# Mutating a nanobody against a PhiH1 repressor-like protein

Target, a PhiH1 repressor-like protein from Halobacteria (possibly one domain of it): MKPVDDQILELMRDEGNLTPRAVDDFGVAVSDYAGDRFSVLRRYGLVERISRGLYRLTDDGRAYLDEELDAAELEPVE

Starting nanobody (VHH): QVQLVETGGGLVQPGGSLRLSCTASGFTFSENVMTWYRQAPGKQRELVAVIGASGSYTNYTDSVRGRFTISRDNTKNMVYLQMNSLKPEDTAVYYCNVIGNESWGQGTQVTVSS

Computed backbone of the complex, before any changes:
Amino acid sequence: MKPVDDQILELMRDEGNLTPRAVDDFGVAVSDYAGDRFSVLRRYGLVERISRGLYRLTDDGRAYLDEELDAAELEPVE
Amino acid sequence: QVQLVETGGGLVQPGGSLRLSCTASGFTFSENVMTWYRQAPGKQRELVAVIGASGSYTNYTDSVRGRFTISRDNTKNMVYLQMNSLKPEDTAVYYCNVIGNESWGQGTQVTVSS
Repeated sequence: MKPVDDQILELMRDEGNLTPRAVDDFGVAVSDYAGDRFSVLRRYGLVERISRGLYRLTDDGRAYLDEELDAAELEPVE
Repeated sequence: QVQLVETGGGLVQPGGSLRLSCTASGFTFSENVMTWYRQAPGKQRELVAVIGASGSYTNYTDSVRGRFTISRDNTKNMVYLQMNSLKPEDTAVYYCNVIGNESWGQGTQVTVSS
């Protein structure tokens, strides 16, 4: 997990579904890097892809932000 | 299915103000990030402003920061762009959109000229 991953997840919790482009538009990370981070976050079950390039925060993603899950306890869902 | 209608453009003198409106339908407005873009003749469409679903988070391209304000009214499914201190370089067709959507409305023309 990278510090930017927490920023992306927090933005999703507060502002809804995101694309890599939207992450860039908010100034959190450049689009290509945000896309890479979404792939990692999806692999750990913290976000899910609901259509091409569009991601939603999962229940595990919310639990992670609420400190109910430790990043060291996450397992890839891939 | 997604429909976006931009209004409020016009001809204004440098230093003037305009307020653009965007009426949106065909998606759950209150759950989605909304954006304003603009396109000047012969140029690519560029980001102007972005606003999160709650309206609490916003960002702007550097050239408009401090002059333009994006806002939204989730009860009316509307997004606004208040444009102050307008400059000739702000002349463009302005478009709103929802993230992930690749279709565009007709836009609204803003012309800043003395």

Numbering is sequential along each chain, not an antibody scheme. The target site combined helical residues (L11, D14, E15, R21, A22, D25, F26), loop residues (G16 to T19, G27, V28) and L54 on a strand. The nanobody met it mostly through CDR2, with help from CDR1, CDR3 and the framework.

Every structure and binding effect here was computed, not measured. All mutations were in the nanobody, and each mutant was compared with the reference, the best design up to that point.

## 1. N59D

N59D was predicted to destabilize the complex severely. In CDR2, N59 had hydrogen-bonded to the backbone of target D25 and rested against target F26. The mutant could not be placed reliably. Aspartate lacks the amide donor and brings a negative charge near D25, either of which might be responsible.

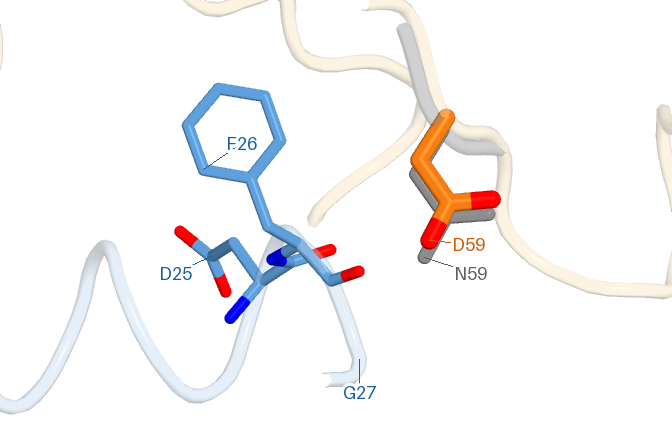
N59D overlaid on the reference pose, with the old side chain gray, the new one orange and target D25, F26 and G27 blue. Dashes in these pictures mark polar contacts in a single prediction; the text goes by what most predictions agree on, which may be fewer bonds.

## 2. A53P

The calculation strongly disfavored A53P. A53, in CDR2, had lain against target E15 and hydrogen-bonded to both its backbone and its side chain. No dependable pose emerged, plausibly because proline has no backbone NH to donate.

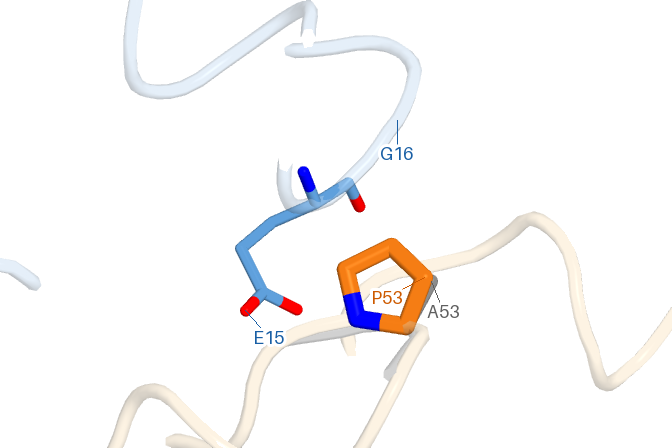
A53P overlaid on the reference pose, by target E15 and G16.

## 3. Y57F

Y57F left predicted affinity about the same. At this CDR2 position, both rings covered target L11, E15 and F26, and the backbone still bonded to E15. The hydroxyl seemed dispensable, but the reference kept tyrosine.

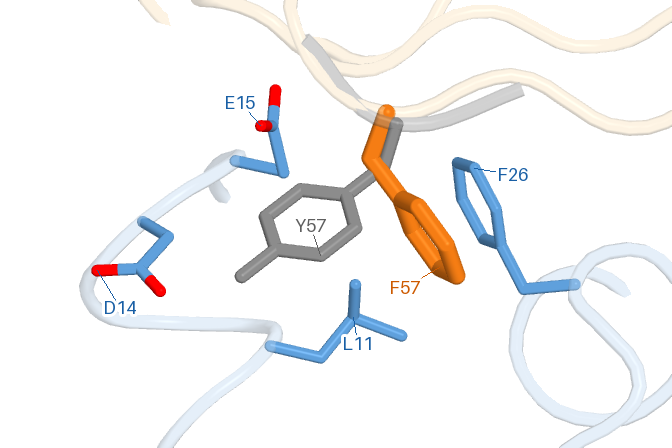
Y57F with target L11, D14, E15 and F26.

## 4. S54P

With S54P, predicted affinity fell sharply. This CDR2 serine had hydrogen-bonded to target E15 through both backbone and hydroxyl. Proline offers neither donor and restricts the loop, which may explain why the binding mode became uncertain.

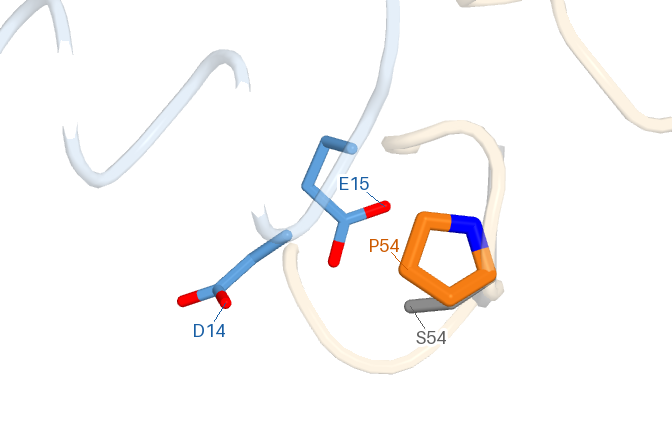
S54P overlaid on the reference pose, near target D14 and E15.

## 5. N59A

N59A was predicted to weaken binding greatly, and gave no trustworthy pose. Alanine cannot make the bond to the target's D25 backbone and offers F26 less surface. Since alanine is neutral, charge was probably not the only concern at position 59.

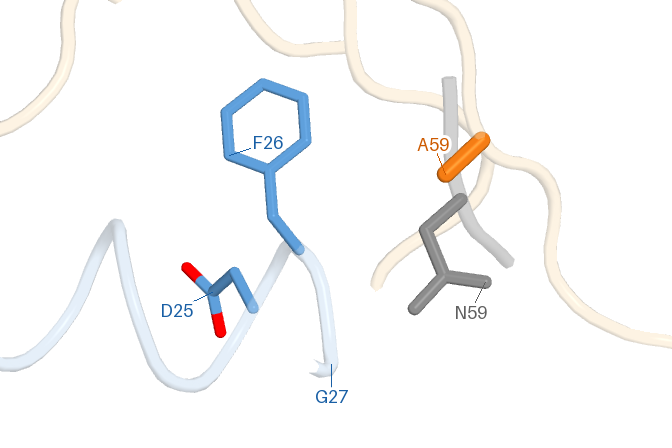
N59A with target D25, F26 and G27.

## 6. S56H

The calculation was essentially indifferent to S56H. S56 in CDR2 had only grazed target E15, while H56 bonded to it through the backbone. That extra bond brought no clear gain, and serine stayed.

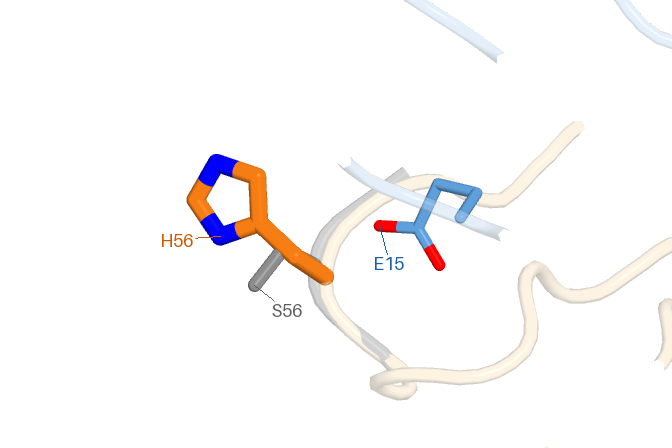
S56H beside target E15.

## 7. G100R

G100R was heavily disfavored by the calculation. G100 in CDR3 had made only marginal contact with target T19, and the mutant's placement was unreliable. Arginine may have lacked room, or the loop may need a backbone shape that glycine adopts easily.

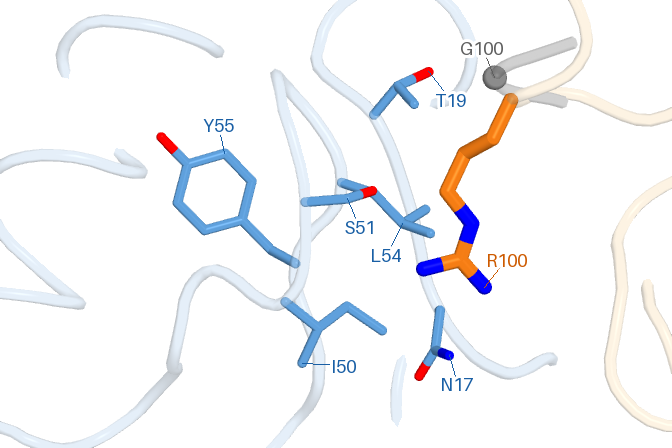
G100R overlaid on the reference pose, among target N17, T19, I50, S51, L54 and Y55.

## 8. I99L

Predicted affinity fell with I99L. I99 in CDR3 had nestled against a hydrophobic patch of target L18, A22 and L54, whereas the mutant had no well-defined pose. Leucine is the same size but branches farther from the backbone, so shape appeared to matter.

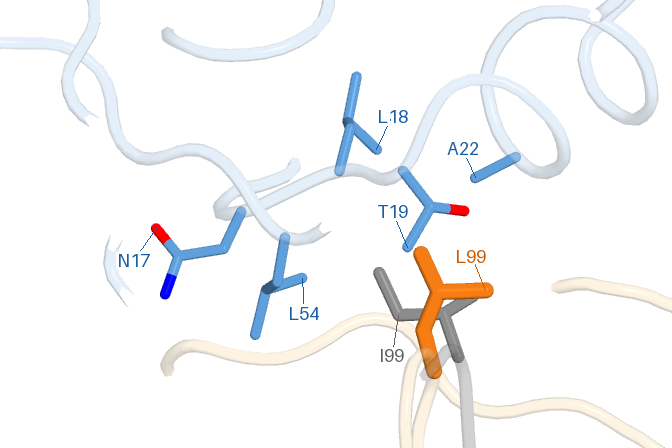
I99L with target N17, L18, T19, A22 and L54.

## 9. S54G

S54G was predicted to weaken binding, though less than S54P. Glycine keeps the backbone NH but loses the hydroxyl that bonded to target E15, and it may loosen the loop. The resulting pose was too uncertain to interpret.

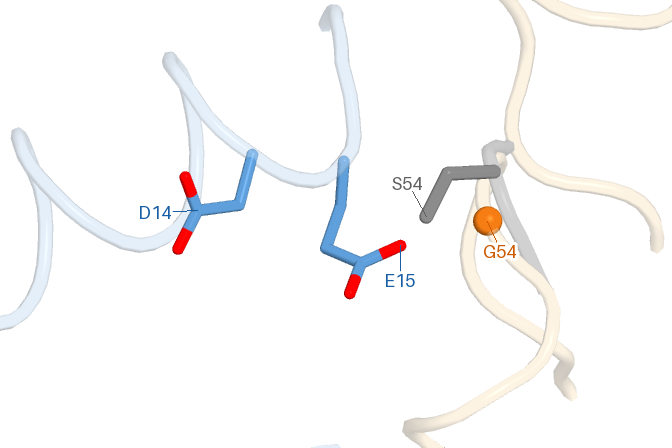
S54G near target D14 and E15.

## 10. V33P

V33P was predicted to stabilize the complex substantially, and became the reference. Proline kept valine's contact with target F26, and a salt bridge appeared elsewhere, between nanobody E102 and target R52. The local contacts did not explain so large a gain. Proline may have stiffened CDR1 in a suitable shape.

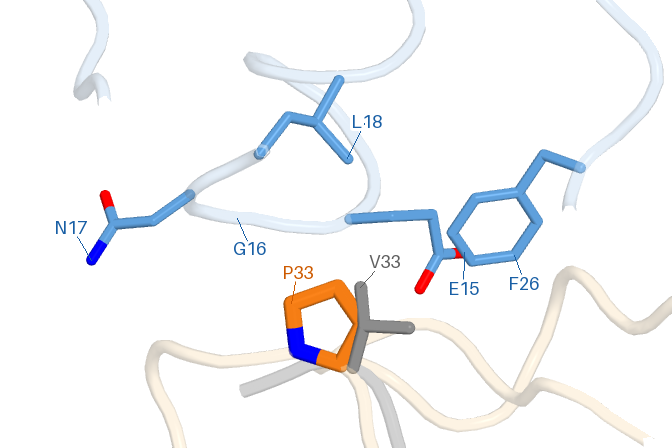
V33P with target E15, G16, N17, L18 and F26.

## 11. G52Y

On the V33P reference, G52Y made predicted affinity drop steeply. G52 in CDR2 had just brushed target E15 and F26, and no credible pose was found with tyrosine. Such light contact need not mean spare room, and a ring probably could not fit.

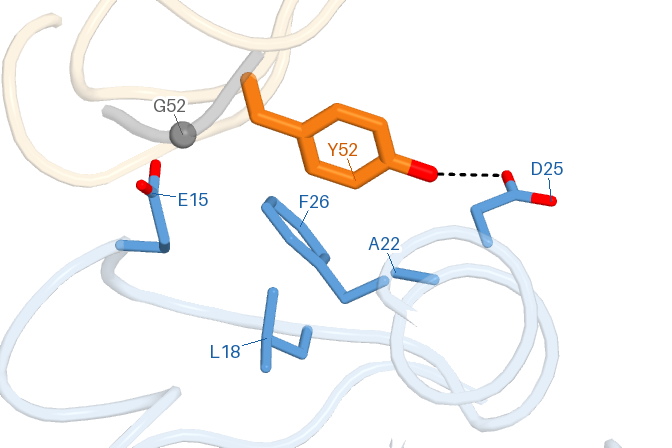
G52Y with target E15, L18, A22, D25 and F26.

## 12. A53T

A53T was disfavored by the calculation. Threonine retained all of alanine's interactions with target E15 and added a hydrogen bond to its backbone, so the contacts did not account for the loss. A branched side chain may have strained this part of the loop.

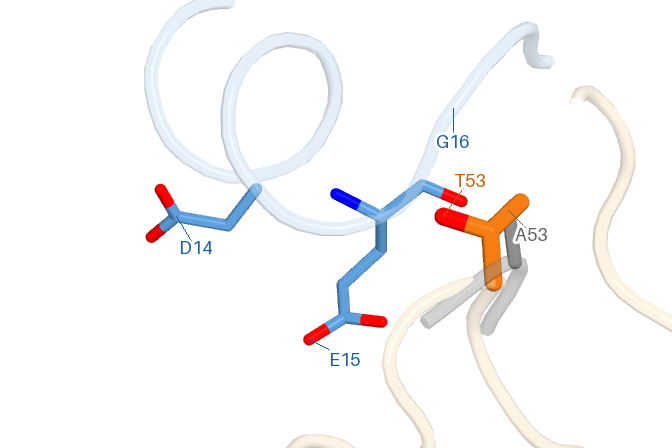
A53T beside target D14, E15 and G16.

## 13. I99F

I99F was predicted to destabilize the complex. The ring kept contact with target A22 but left L18 and L54 for T19, R21 and D25. Apparently it did not fit isoleucine's hydrophobic niche and settled on more polar surface.

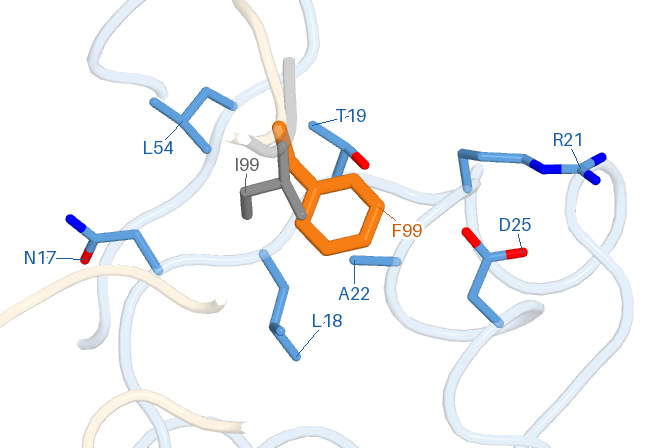
I99F among target N17, L18, T19, R21, A22, D25 and L54.

## 14. V50F

Binding was predicted to weaken drastically with V50F. V50 in CDR2 had sat against target D25 and F26, and the mutant could not be positioned with confidence. The space likely suited a compact hydrophobic group but not a ring.

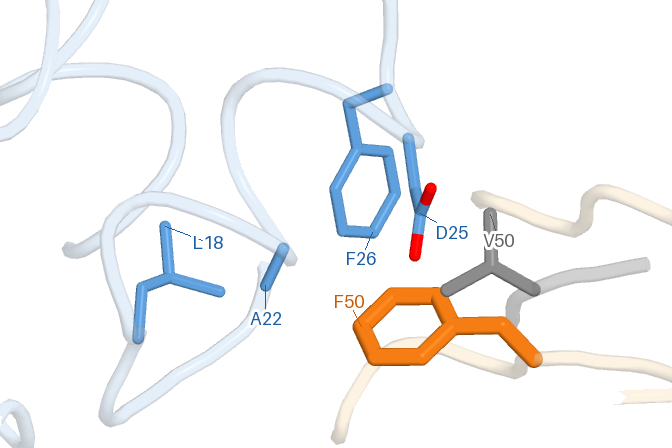
V50F with target L18, A22, D25 and F26.

## 15. Y57R

Predicted affinity rose with Y57R, making V33P/Y57R the reference. Arginine preserved the contacts with target L11, E15 and F26, along with the backbone bond to E15. No new salt bridge appeared. Its long chain presumably replaced the ring's surface, while its positive charge may have complemented this acidic site.

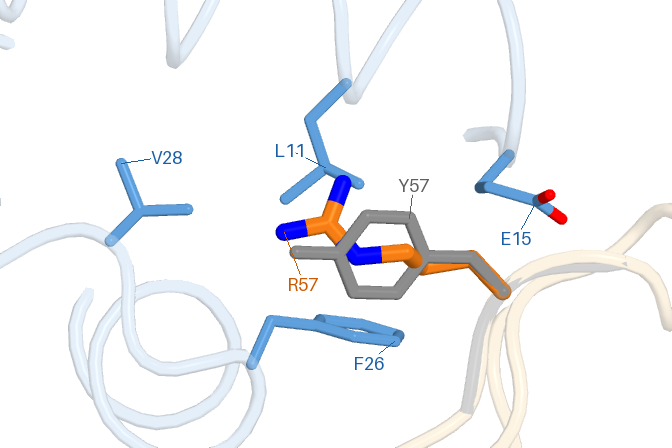
Y57R with target L11, E15, F26 and V28.

## 16. S54R

S54R had no appreciable effect on predicted binding and was not kept. Arginine lost the hydroxyl bond to target E15 but retained the backbone one, leaned on target D14, and bonded to the backbones of target R13 and D14. Nanobody G55 and S56 also gained bonds to E15. These replacements may explain why arginine was tolerated where glycine and proline were not.

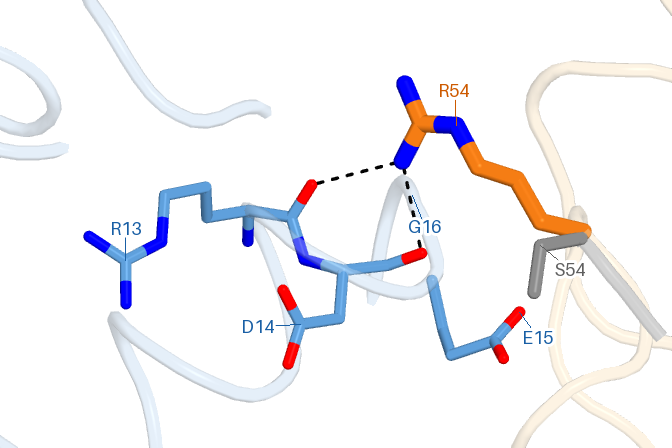
S54R with target R13, D14, E15 and G16.

## 17. N59P

N59P was predicted to be roughly neutral, so asparagine remained. Proline gave up the hydrogen bond but lay against both target D25 and F26. Elsewhere, nanobody S56 bonded to target E15 and nanobody R57 formed a salt bridge with target D14, while nanobody I99 lost touch with target L54. The bond to D25 thus seemed replaceable, at least on this reference, which differed from the one used for N59D and N59A.

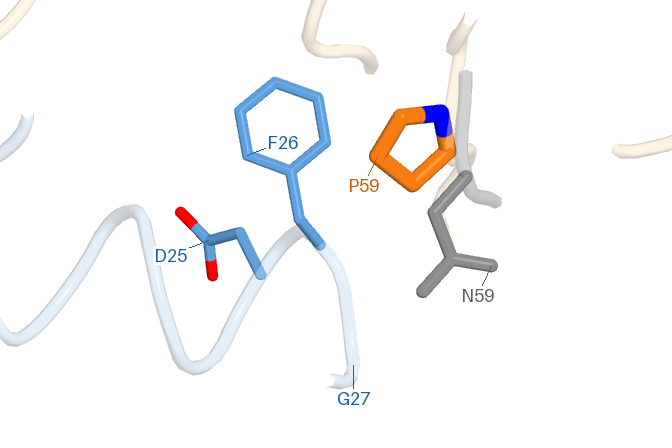
N59P with target D25, F26 and G27.

## 18. I51S

Predicted affinity held steady with I51S. At this CDR2 position, both residues only skimmed target F26, suggesting that the side chain contributed little to the interface. Isoleucine was retained.

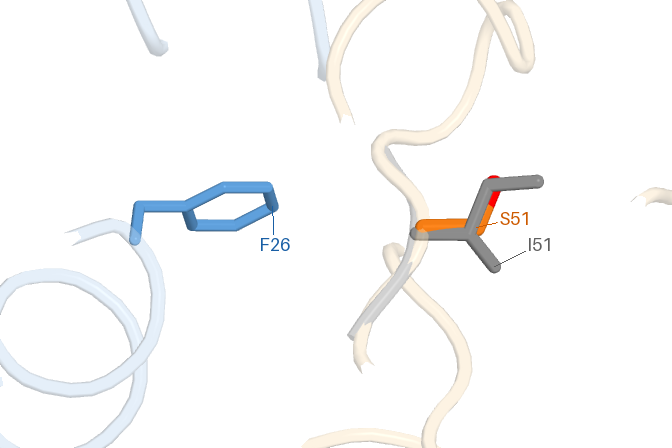
I51S near target F26.

## 19. G52Y

G52Y, now on V33P/Y57R, was again predicted to destabilize the complex severely. As before, glycine's slight contact with target E15 and F26 gave way to an unresolved pose, consistent with a lack of space on either background.

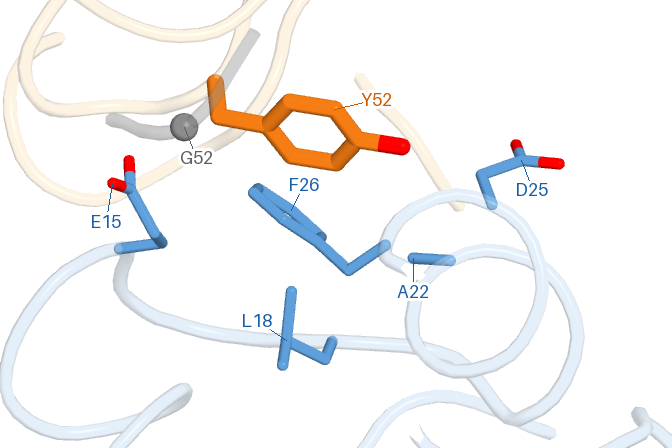
G52Y on the V33P/Y57R background, with target E15, L18, A22, D25 and F26.

## The best design and what the target wants

The best design was V33P/Y57R, with a confidently modelled interface and predicted binding far stronger than at the start.

Final sequence: QVQLVETGGGLVQPGGSLRLSCTASGFTFSENPMTWYRQAPGKQRELVAVIGASGSRTNYTDSVRGRFTISRDNTKNMVYLQMNSLKPEDTAVYYCNVIGNESWGQGTQVTVSS

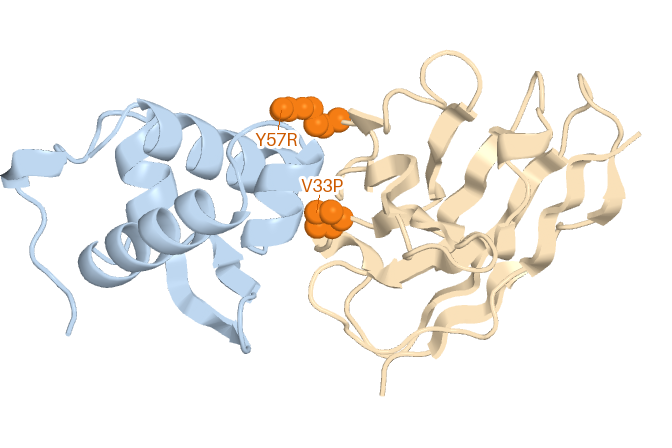
The final complex, with the target pale blue, the nanobody pale orange and the mutated side chains as orange spheres.

In this model, nanobody E31 and N32 also hydrogen-bonded to target N17, and nanobody I99 added contact with target T19. The salt bridge to target R52 was no longer seen.

The predictions favored a close fit around three parts of the target. Target E15 called for hydrogen bonds from the CDR2 backbone, with small alanine at nanobody position 53 and a donor side chain, serine or arginine, at 54. Target F26 and its neighbors were best covered by nanobody P33, compact V50, long and positive R57, and asparagine or proline at 59, with framework L47 against target D25. The target's L18, A22 and L54 patch preferred isoleucine at nanobody position 99 to leucine or phenylalanine.

The calculations argued against bulky residues at nanobody positions 50, 52 and 100, proline at 53 or 54, threonine at 53, glycine at 54, and aspartate or alanine at 59. Positions 51 and 56 tolerated the substitutions tried, and extra hydrogen bonds alone did not ensure better predicted binding.